# Mutations in a helical minibinder against N-formylglutamate amidohydrolase

The binder covered a surface of N-formylglutamate amidohydrolase built mostly from loops, where exposed nonpolar side chains lay among charged groups and accessible backbone. The starting design was a 64-residue minibinder that met this surface with two helices. All structures and effects on binding described here came from prediction, and none was tested at the bench.

Target sequence: MPGAKGEAAGSAGTAASGRQSALIGPGEPGPFRVLNPHGRARLLVVCDHASRRIPAALDDLGLDELALGRHIACDIGAGAVAELLSKRLDAPAVLAGYSRLVVDCNRGLDDPTSILAVSDGEFIPGNQGLSRDDKAERARQFFYPYHQAIRRRLESFERRNIVPAFVAVHSFTPIFKRVRRPWQIGILWDKDPRIPVPLLDKLQARGIAVGDNEPYSGKAPADHTVDHHAEGGGLPHVSIEIRQDLIDHPEGITRWAGILGDVLEEILADETLYRKFGETGDDS

Starting binder: MTAQEKFVKLQRKYLKANIKHLEELEKELEENPGSKKLEHYVITFSEHIQDQIEALERHEKELQ

The covered surface ran from target Asp110 to Gly129, with outlying contacts at Lys177, Pro221 and Ala222. Every residue numbered above 100 below belongs to the target, and the rest to the binder. Each trial was compared with the parent sequence, the best design up to that point.

## The central target loop

Trial 1 changed Gln11 to Leu in the first helix, which was expected to help binding. The glutamine had rested against target Phe123, whereas leucine touched both Phe123 and Gln128. Binder His48 gained a hydrogen bond to the backbone of Ala117, and Phe7 left Phe123. A nonpolar side chain plausibly suited the aromatic ring better than an amide did. Leu11 entered the parent sequence.

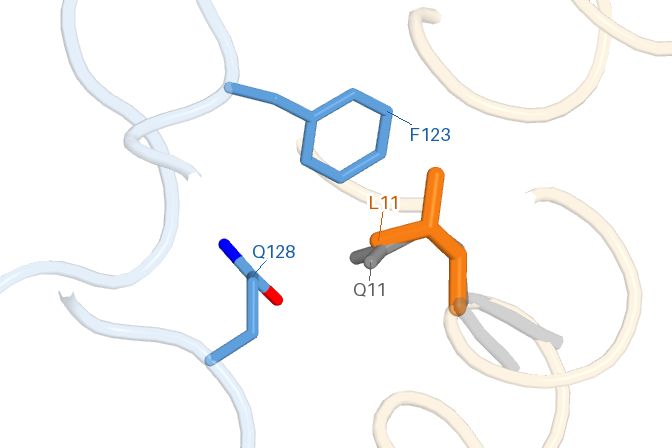
Gln11 to Leu beside target Phe123 and Gln128, with the old side chain in gray, the new one in orange and target residues in blue. The close-ups each come from a single predicted structure, whose polar contacts are dashed; the discussion ignores those that don't recur across predictions.

In trial 2, Tyr41 to Phe in the second helix was expected to make little difference. Removing the hydroxyl cost a hydrogen bond to target Asp110, but the ring still lay against Asp110, Asp111 and Pro112. The exposed bond apparently contributed little, perhaps because water could replace it. The parent kept tyrosine.

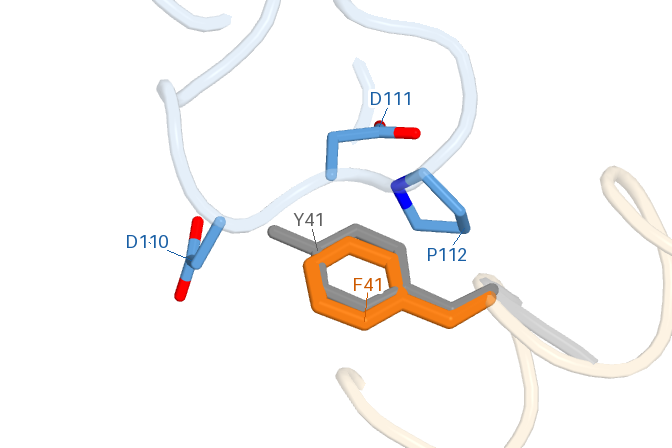
Tyr41 to Phe beside target Asp110, Asp111 and Pro112.

Gln52 to Arg, the second-helix mutation of trial 3, was expected to hurt. Arginine preserved the contact with target Val118, reached Ala117 and formed a hydrogen bond to Gln128, but binder His48 lost its bond to the Ala117 backbone. The longer, charged side chain may have disturbed its neighbor's fit, and it was not kept.

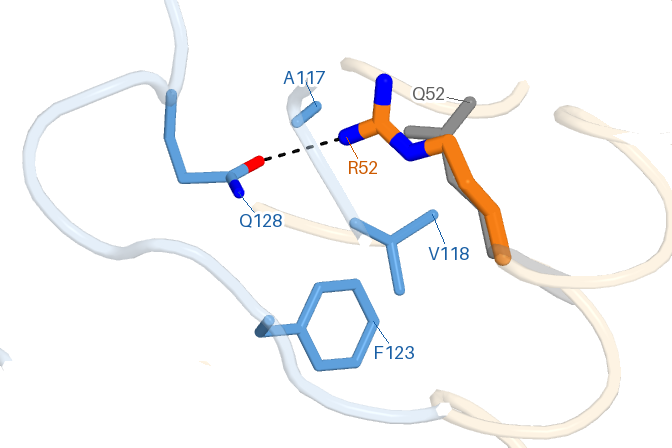
Gln52 to Arg with target Ala117, Val118, Phe123 and Gln128.

Trial 4 combined Tyr14 to His, Leu25 to Ile and His48 to Pro, and was expected to hurt severely. No reliable bound arrangement emerged, and the set was discarded. In the parent, Tyr14 had touched target Gln128 and Gly129, Leu25 had met Pro112, and His48 had lain along Thr113 and Leu116 through Val118. Proline probably disrupted the second helix while removing a central side chain, although its effect was not isolated.

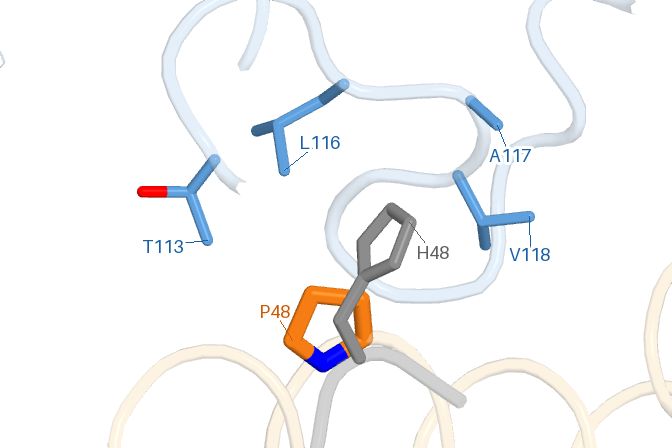
His48 to Pro beside target Thr113, Leu116, Ala117 and Val118.

## The Phe123 and Asp110 ends of the interface

Trial 5 introduced His21 to Gln, Asp51 to Glu and Ala55 to Ile, which together were expected to hurt. Position 21 only grazed target Pro112 in either form. Glu51 exchanged the aspartate's salt bridge with Lys177 for contact with Val118 and hydrogen bonds to the backbone of Asp120 and Gly121. Ile55 met Val118 and Gly121 instead of Phe123, while binder His59 lost Phe123 and Arg58 lost its bond to the Gly121 backbone. Added bulk at position 55 may have displaced this end of the helix. None of the mutations was retained.

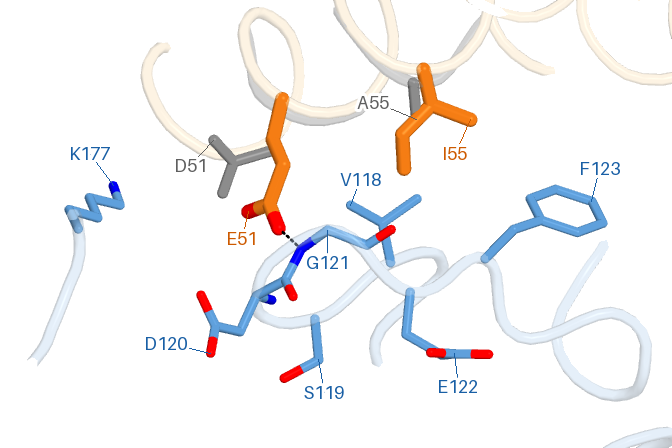
Ala55 to Ile and Asp51 to Glu near target Val118 through Phe123 and Lys177.

The mutations of trial 6, Leu11 to Met, Lys37 to Glu and His59 to Tyr, were expected to hurt as a group. Methionine kept leucine's contacts with target Phe123 and Gln128. However, the charge reversal at position 37 removed a salt bridge to Asp110, and Tyr59 made no stable contact where histidine had touched Phe123. Either loss could have mattered, and the parent was unchanged.

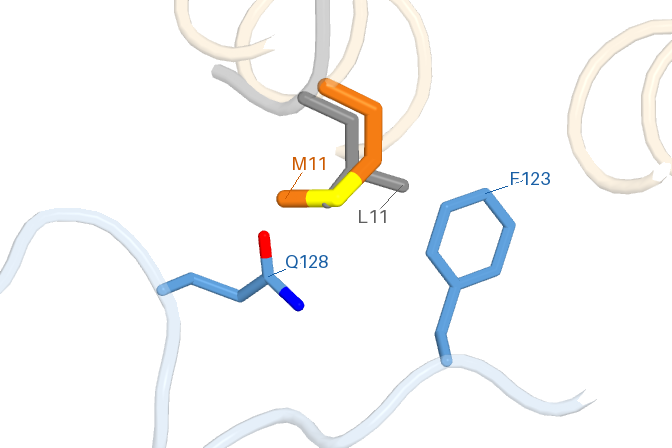
Leu11 to Met beside target Phe123 and Gln128.

Trial 7 brought together Tyr41 to Phe, Asp51 to Glu and His59 to Glu, a combination expected to help. Phe41 kept the ring contacts without the hydrogen bond, and Glu59 still touched target Phe123. Glu51 left Lys177 for Val118 and Gly121, despite approaching the like charge of Asp120. Along the first helix, Phe7 gained Pro125, Leu10 gained Gln128 and Tyr14 gained Ala117, suggesting a closer overall fit. Phe41 had been neutral alone, but the benefit could not be assigned to any one mutation. All three were carried forward.

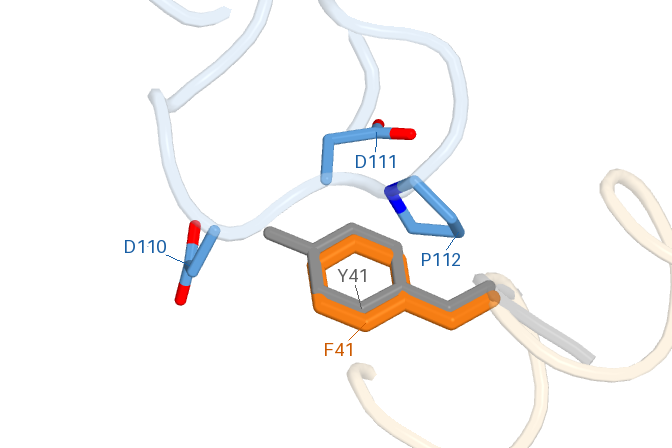
Tyr41 to Phe against target Asp110, Asp111 and Pro112.

In trial 8, Lys37 to Thr, Phe41 to Asn and Glu59 to Leu were expected to hurt. Threonine could not maintain the salt bridge to target Asp110, and the smaller Asn41 touched only Asp111 and Pro112. Leu59 stayed on Phe123, but binder Leu10, Tyr14 and His21 each lost contact with a partner. A weaker hold near Asp110 was a plausible cause, and the variant was dropped.

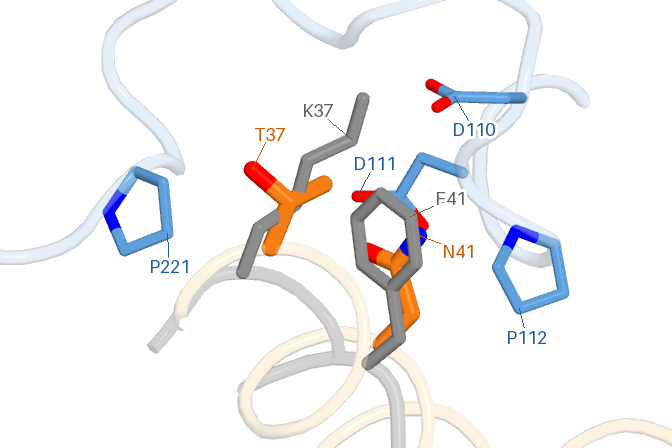
Phe41 to Asn and Lys37 to Thr with target Asp110, Asp111, Pro112 and Pro221.

Trial 9 made the mutations Leu25 to Ile, Ala55 to Arg and Leu56 to Pro, and was expected to hurt greatly. The variant could not be placed on the target with confidence and was set aside. Leu25 had touched target Pro112, and Ala55 and Leu56 had both met Phe123. A long, charged residue beside a helix-breaking proline could have spoiled that patch, though the individual effects remained unknown.

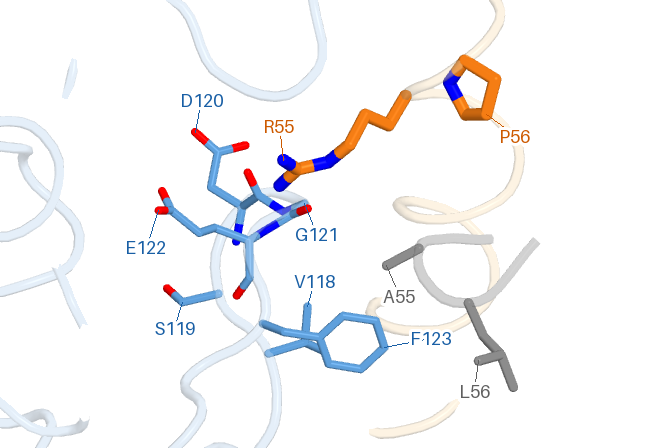
Ala55 to Arg and Leu56 to Pro, laid onto the parent's pose near target Val118 through Phe123.

## The first helix and its neighbors

Tyr14 to Phe, Asn18 to Glu and Phe41 to Tyr were expected to leave binding about the same in trial 10. Phe14 held target Gln128 and Gly129 but lost Ala117, which position 18 merely brushed before and after. Tyr41 restored the hydrogen bond to Asp110. Consistent with trial 2, the hydroxyls seemed dispensable, and the parent stood.

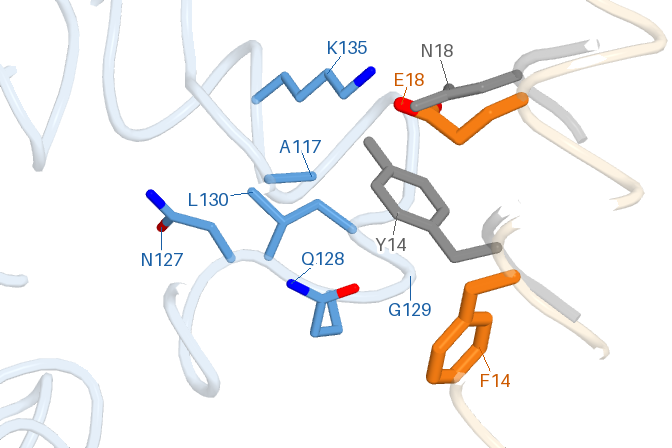
Tyr14 to Phe and Asn18 to Glu near target Ala117, Gln128, Gly129 and Lys135.

Trial 11 changed only Leu25 to Phe, which was expected to hurt. Both side chains touched target Pro112, but with phenylalanine, binder His21 lost Pro112, Leu10 lost Gln128 and Tyr14 lost Ala117. The larger ring may have propped the first helix away from the surface. Leucine was retained.

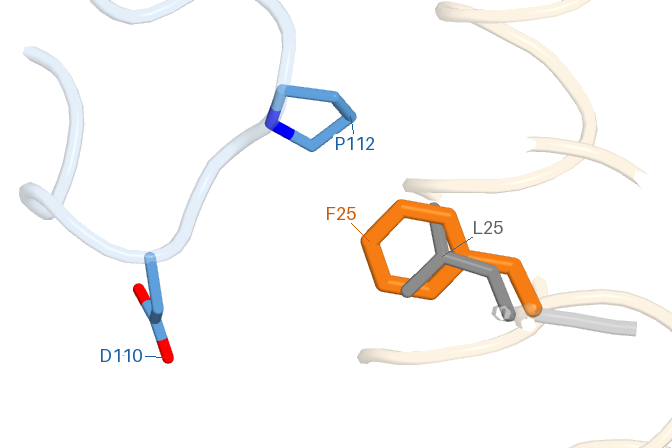
Leu25 to Phe beside target Asp110 and Pro112.

For trial 12, Phe7 to Asn, Leu11 to Ala and Phe45 to Ala were expected to have little net effect. Asn7 touched target Phe123 instead of Pro125, and both alanines kept their predecessors' partners. Binder Tyr14 gained a hydrogen bond to Lys135 and His48 gained one to the Val118 backbone, while His21 and Leu25 lost Pro112 and His48 lost Thr113. A small shift may have offset the reduced bulk. The parent was not replaced.

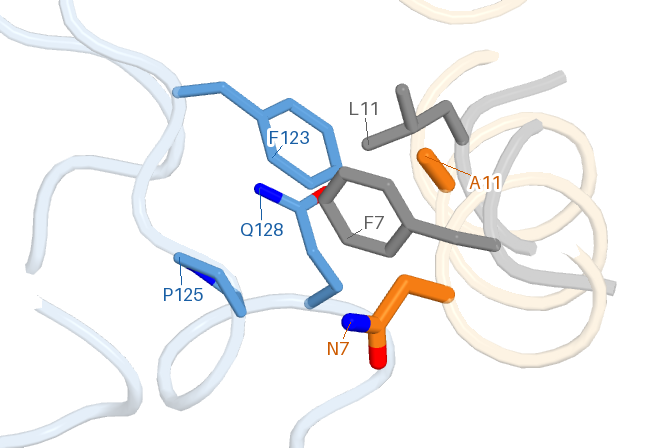
Leu11 to Ala and Phe7 to Asn with target Phe123, Pro125 and Gln128.

## The face of the second helix

In trial 13, Ala55 to Val was expected to hurt. Valine added target Gly121 to the existing Phe123 contact, yet binder Leu10 and Tyr14 lost Gln128 and Ala117, respectively. Its branched side chain probably fitted this close approach poorly, and it also favors helices less than alanine does. It was not adopted.

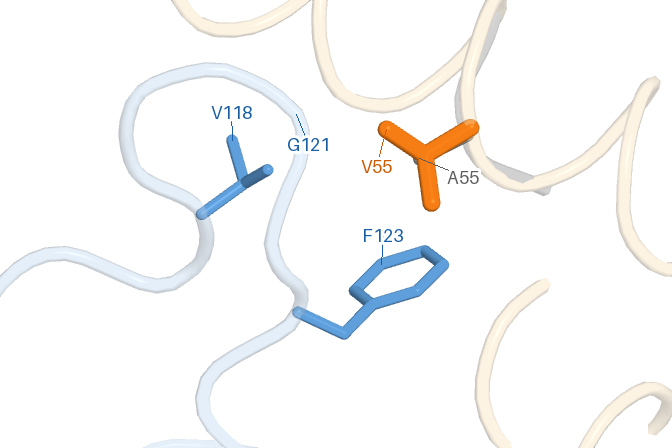
Ala55 to Val beside target Val118, Gly121 and Phe123.

Ala55 to Trp, in trial 14, was expected to hurt as well. Tryptophan still touched target Phe123, but the same first-helix contacts disappeared, along with that between binder Phe7 and Pro125. Every larger residue tried here, alone or in combination, had fared worse, suggesting limited room. Alanine stayed.

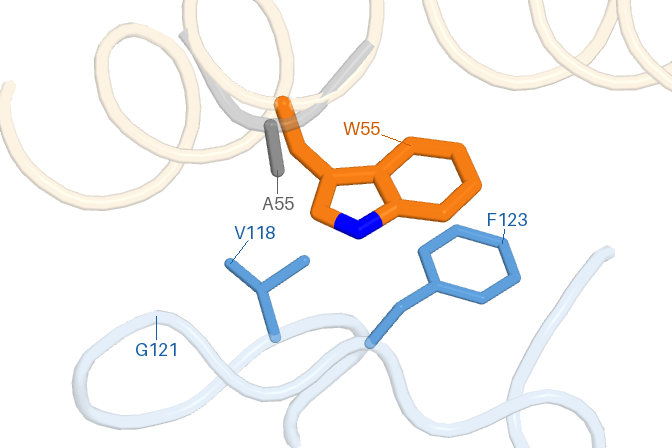
Ala55 to Trp beside target Val118, Gly121 and Phe123.

Trial 15 changed Phe45 to Tyr, which was expected to be roughly neutral. Either ring rested on target Pro112, and the hydroxyl found no hydrogen-bond partner on the target. Binder Gln52 gained Phe123, while Leu10 lost Gln128 and Tyr14 lost Ala117. Those same losses had accompanied poorer variants, so they could not explain outcomes by themselves. The parent kept phenylalanine.

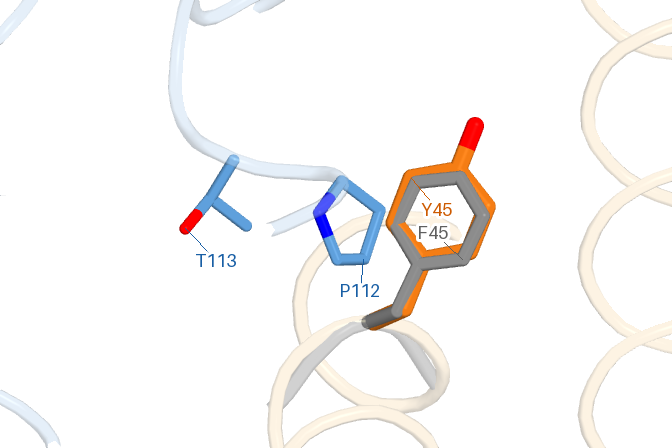
Phe45 to Tyr beside target Pro112 and Thr113.

With His40 to Tyr in trial 16, no appreciable change in binding was expected. Tyrosine extended histidine's contact with target Pro221 and Ala222 to Ala220. This peripheral patch seemed to accept either ring without rewarding the larger one, and histidine remained.

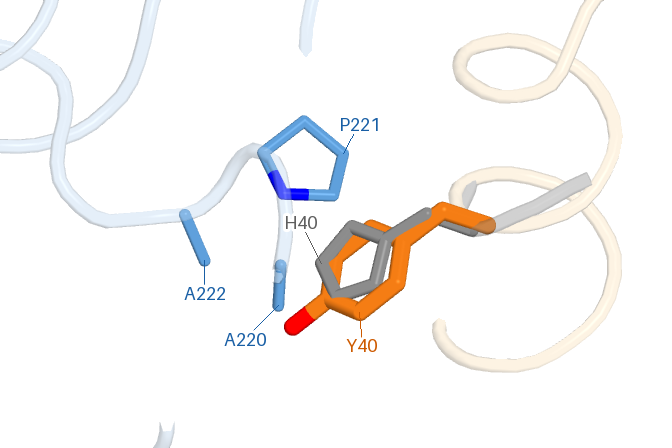
His40 to Tyr against target Ala220, Pro221 and Ala222.

Trial 17 combined Asn18 to Ser, Lys36 to Phe and Leu56 to Asn, and was expected to hurt badly. It yielded no dependable complex and was rejected. Asn18 and Lys36 had only skimmed target Ala117 and Pro221, whereas Leu56 had lain against Phe123. Losing that nonpolar, helix-favoring residue was a likely contributor, as in trial 9, but neither trial changed it alone.

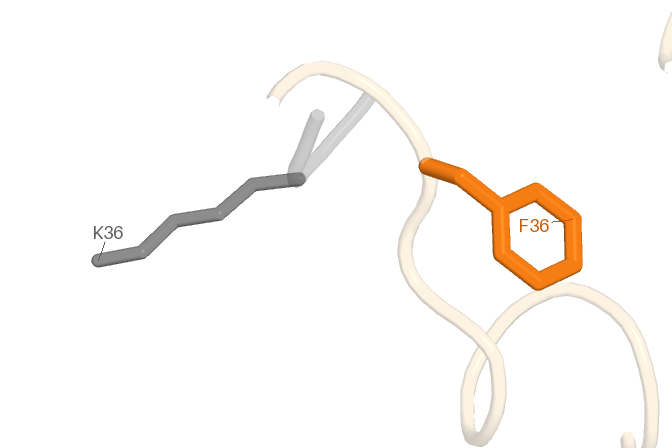
Lys36 to Phe, laid onto the parent's pose, with no target residue near enough to be drawn.

## What the predictions favored

The best design was the one from trial 7, carrying Gln11 to Leu, Tyr41 to Phe, Asp51 to Glu and His59 to Glu. Its interface was modelled with confidence, and it was expected to bind far better than the starting design.

Final binder: MTAQEKFVKLLRKYLKANIKHLEELEKELEENPGSKKLEHFVITFSEHIQEQIEALEREEKELQ

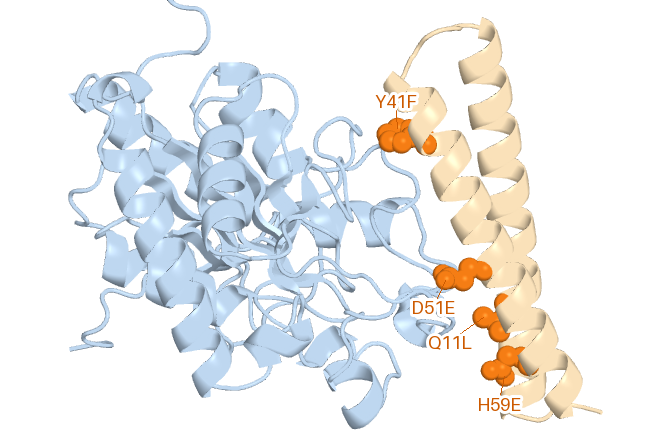
The final complex, with the target in pale blue, the binder in pale orange and side chains that differ from the start as orange spheres.

Around target Phe123, the predictions favored leucine over glutamine at binder position 11, a small alanine at 55 and, less directly, leucine at 56. In the center, they favored keeping His48 against the loop and its backbone, with glutamine rather than arginine at 52. Near target Asp110 and Pro112, they supported leucine over phenylalanine at 25 and, on evidence from combined mutations, a positive charge at 37 and an aromatic ring at 41, with or without a hydroxyl. Glu51 and Glu59 were favored only as part of a set, while positions 7, 40 and 45 appeared tolerant.

The changes to avoid were extra bulk at 25 or 55 and, with less certainty about individual causes, proline within the second helix, replacement of Leu56 and loss of the Lys37 salt bridge. A new contact at the mutated residue did not reliably improve predicted binding, and the fit of both helices together appeared to matter more.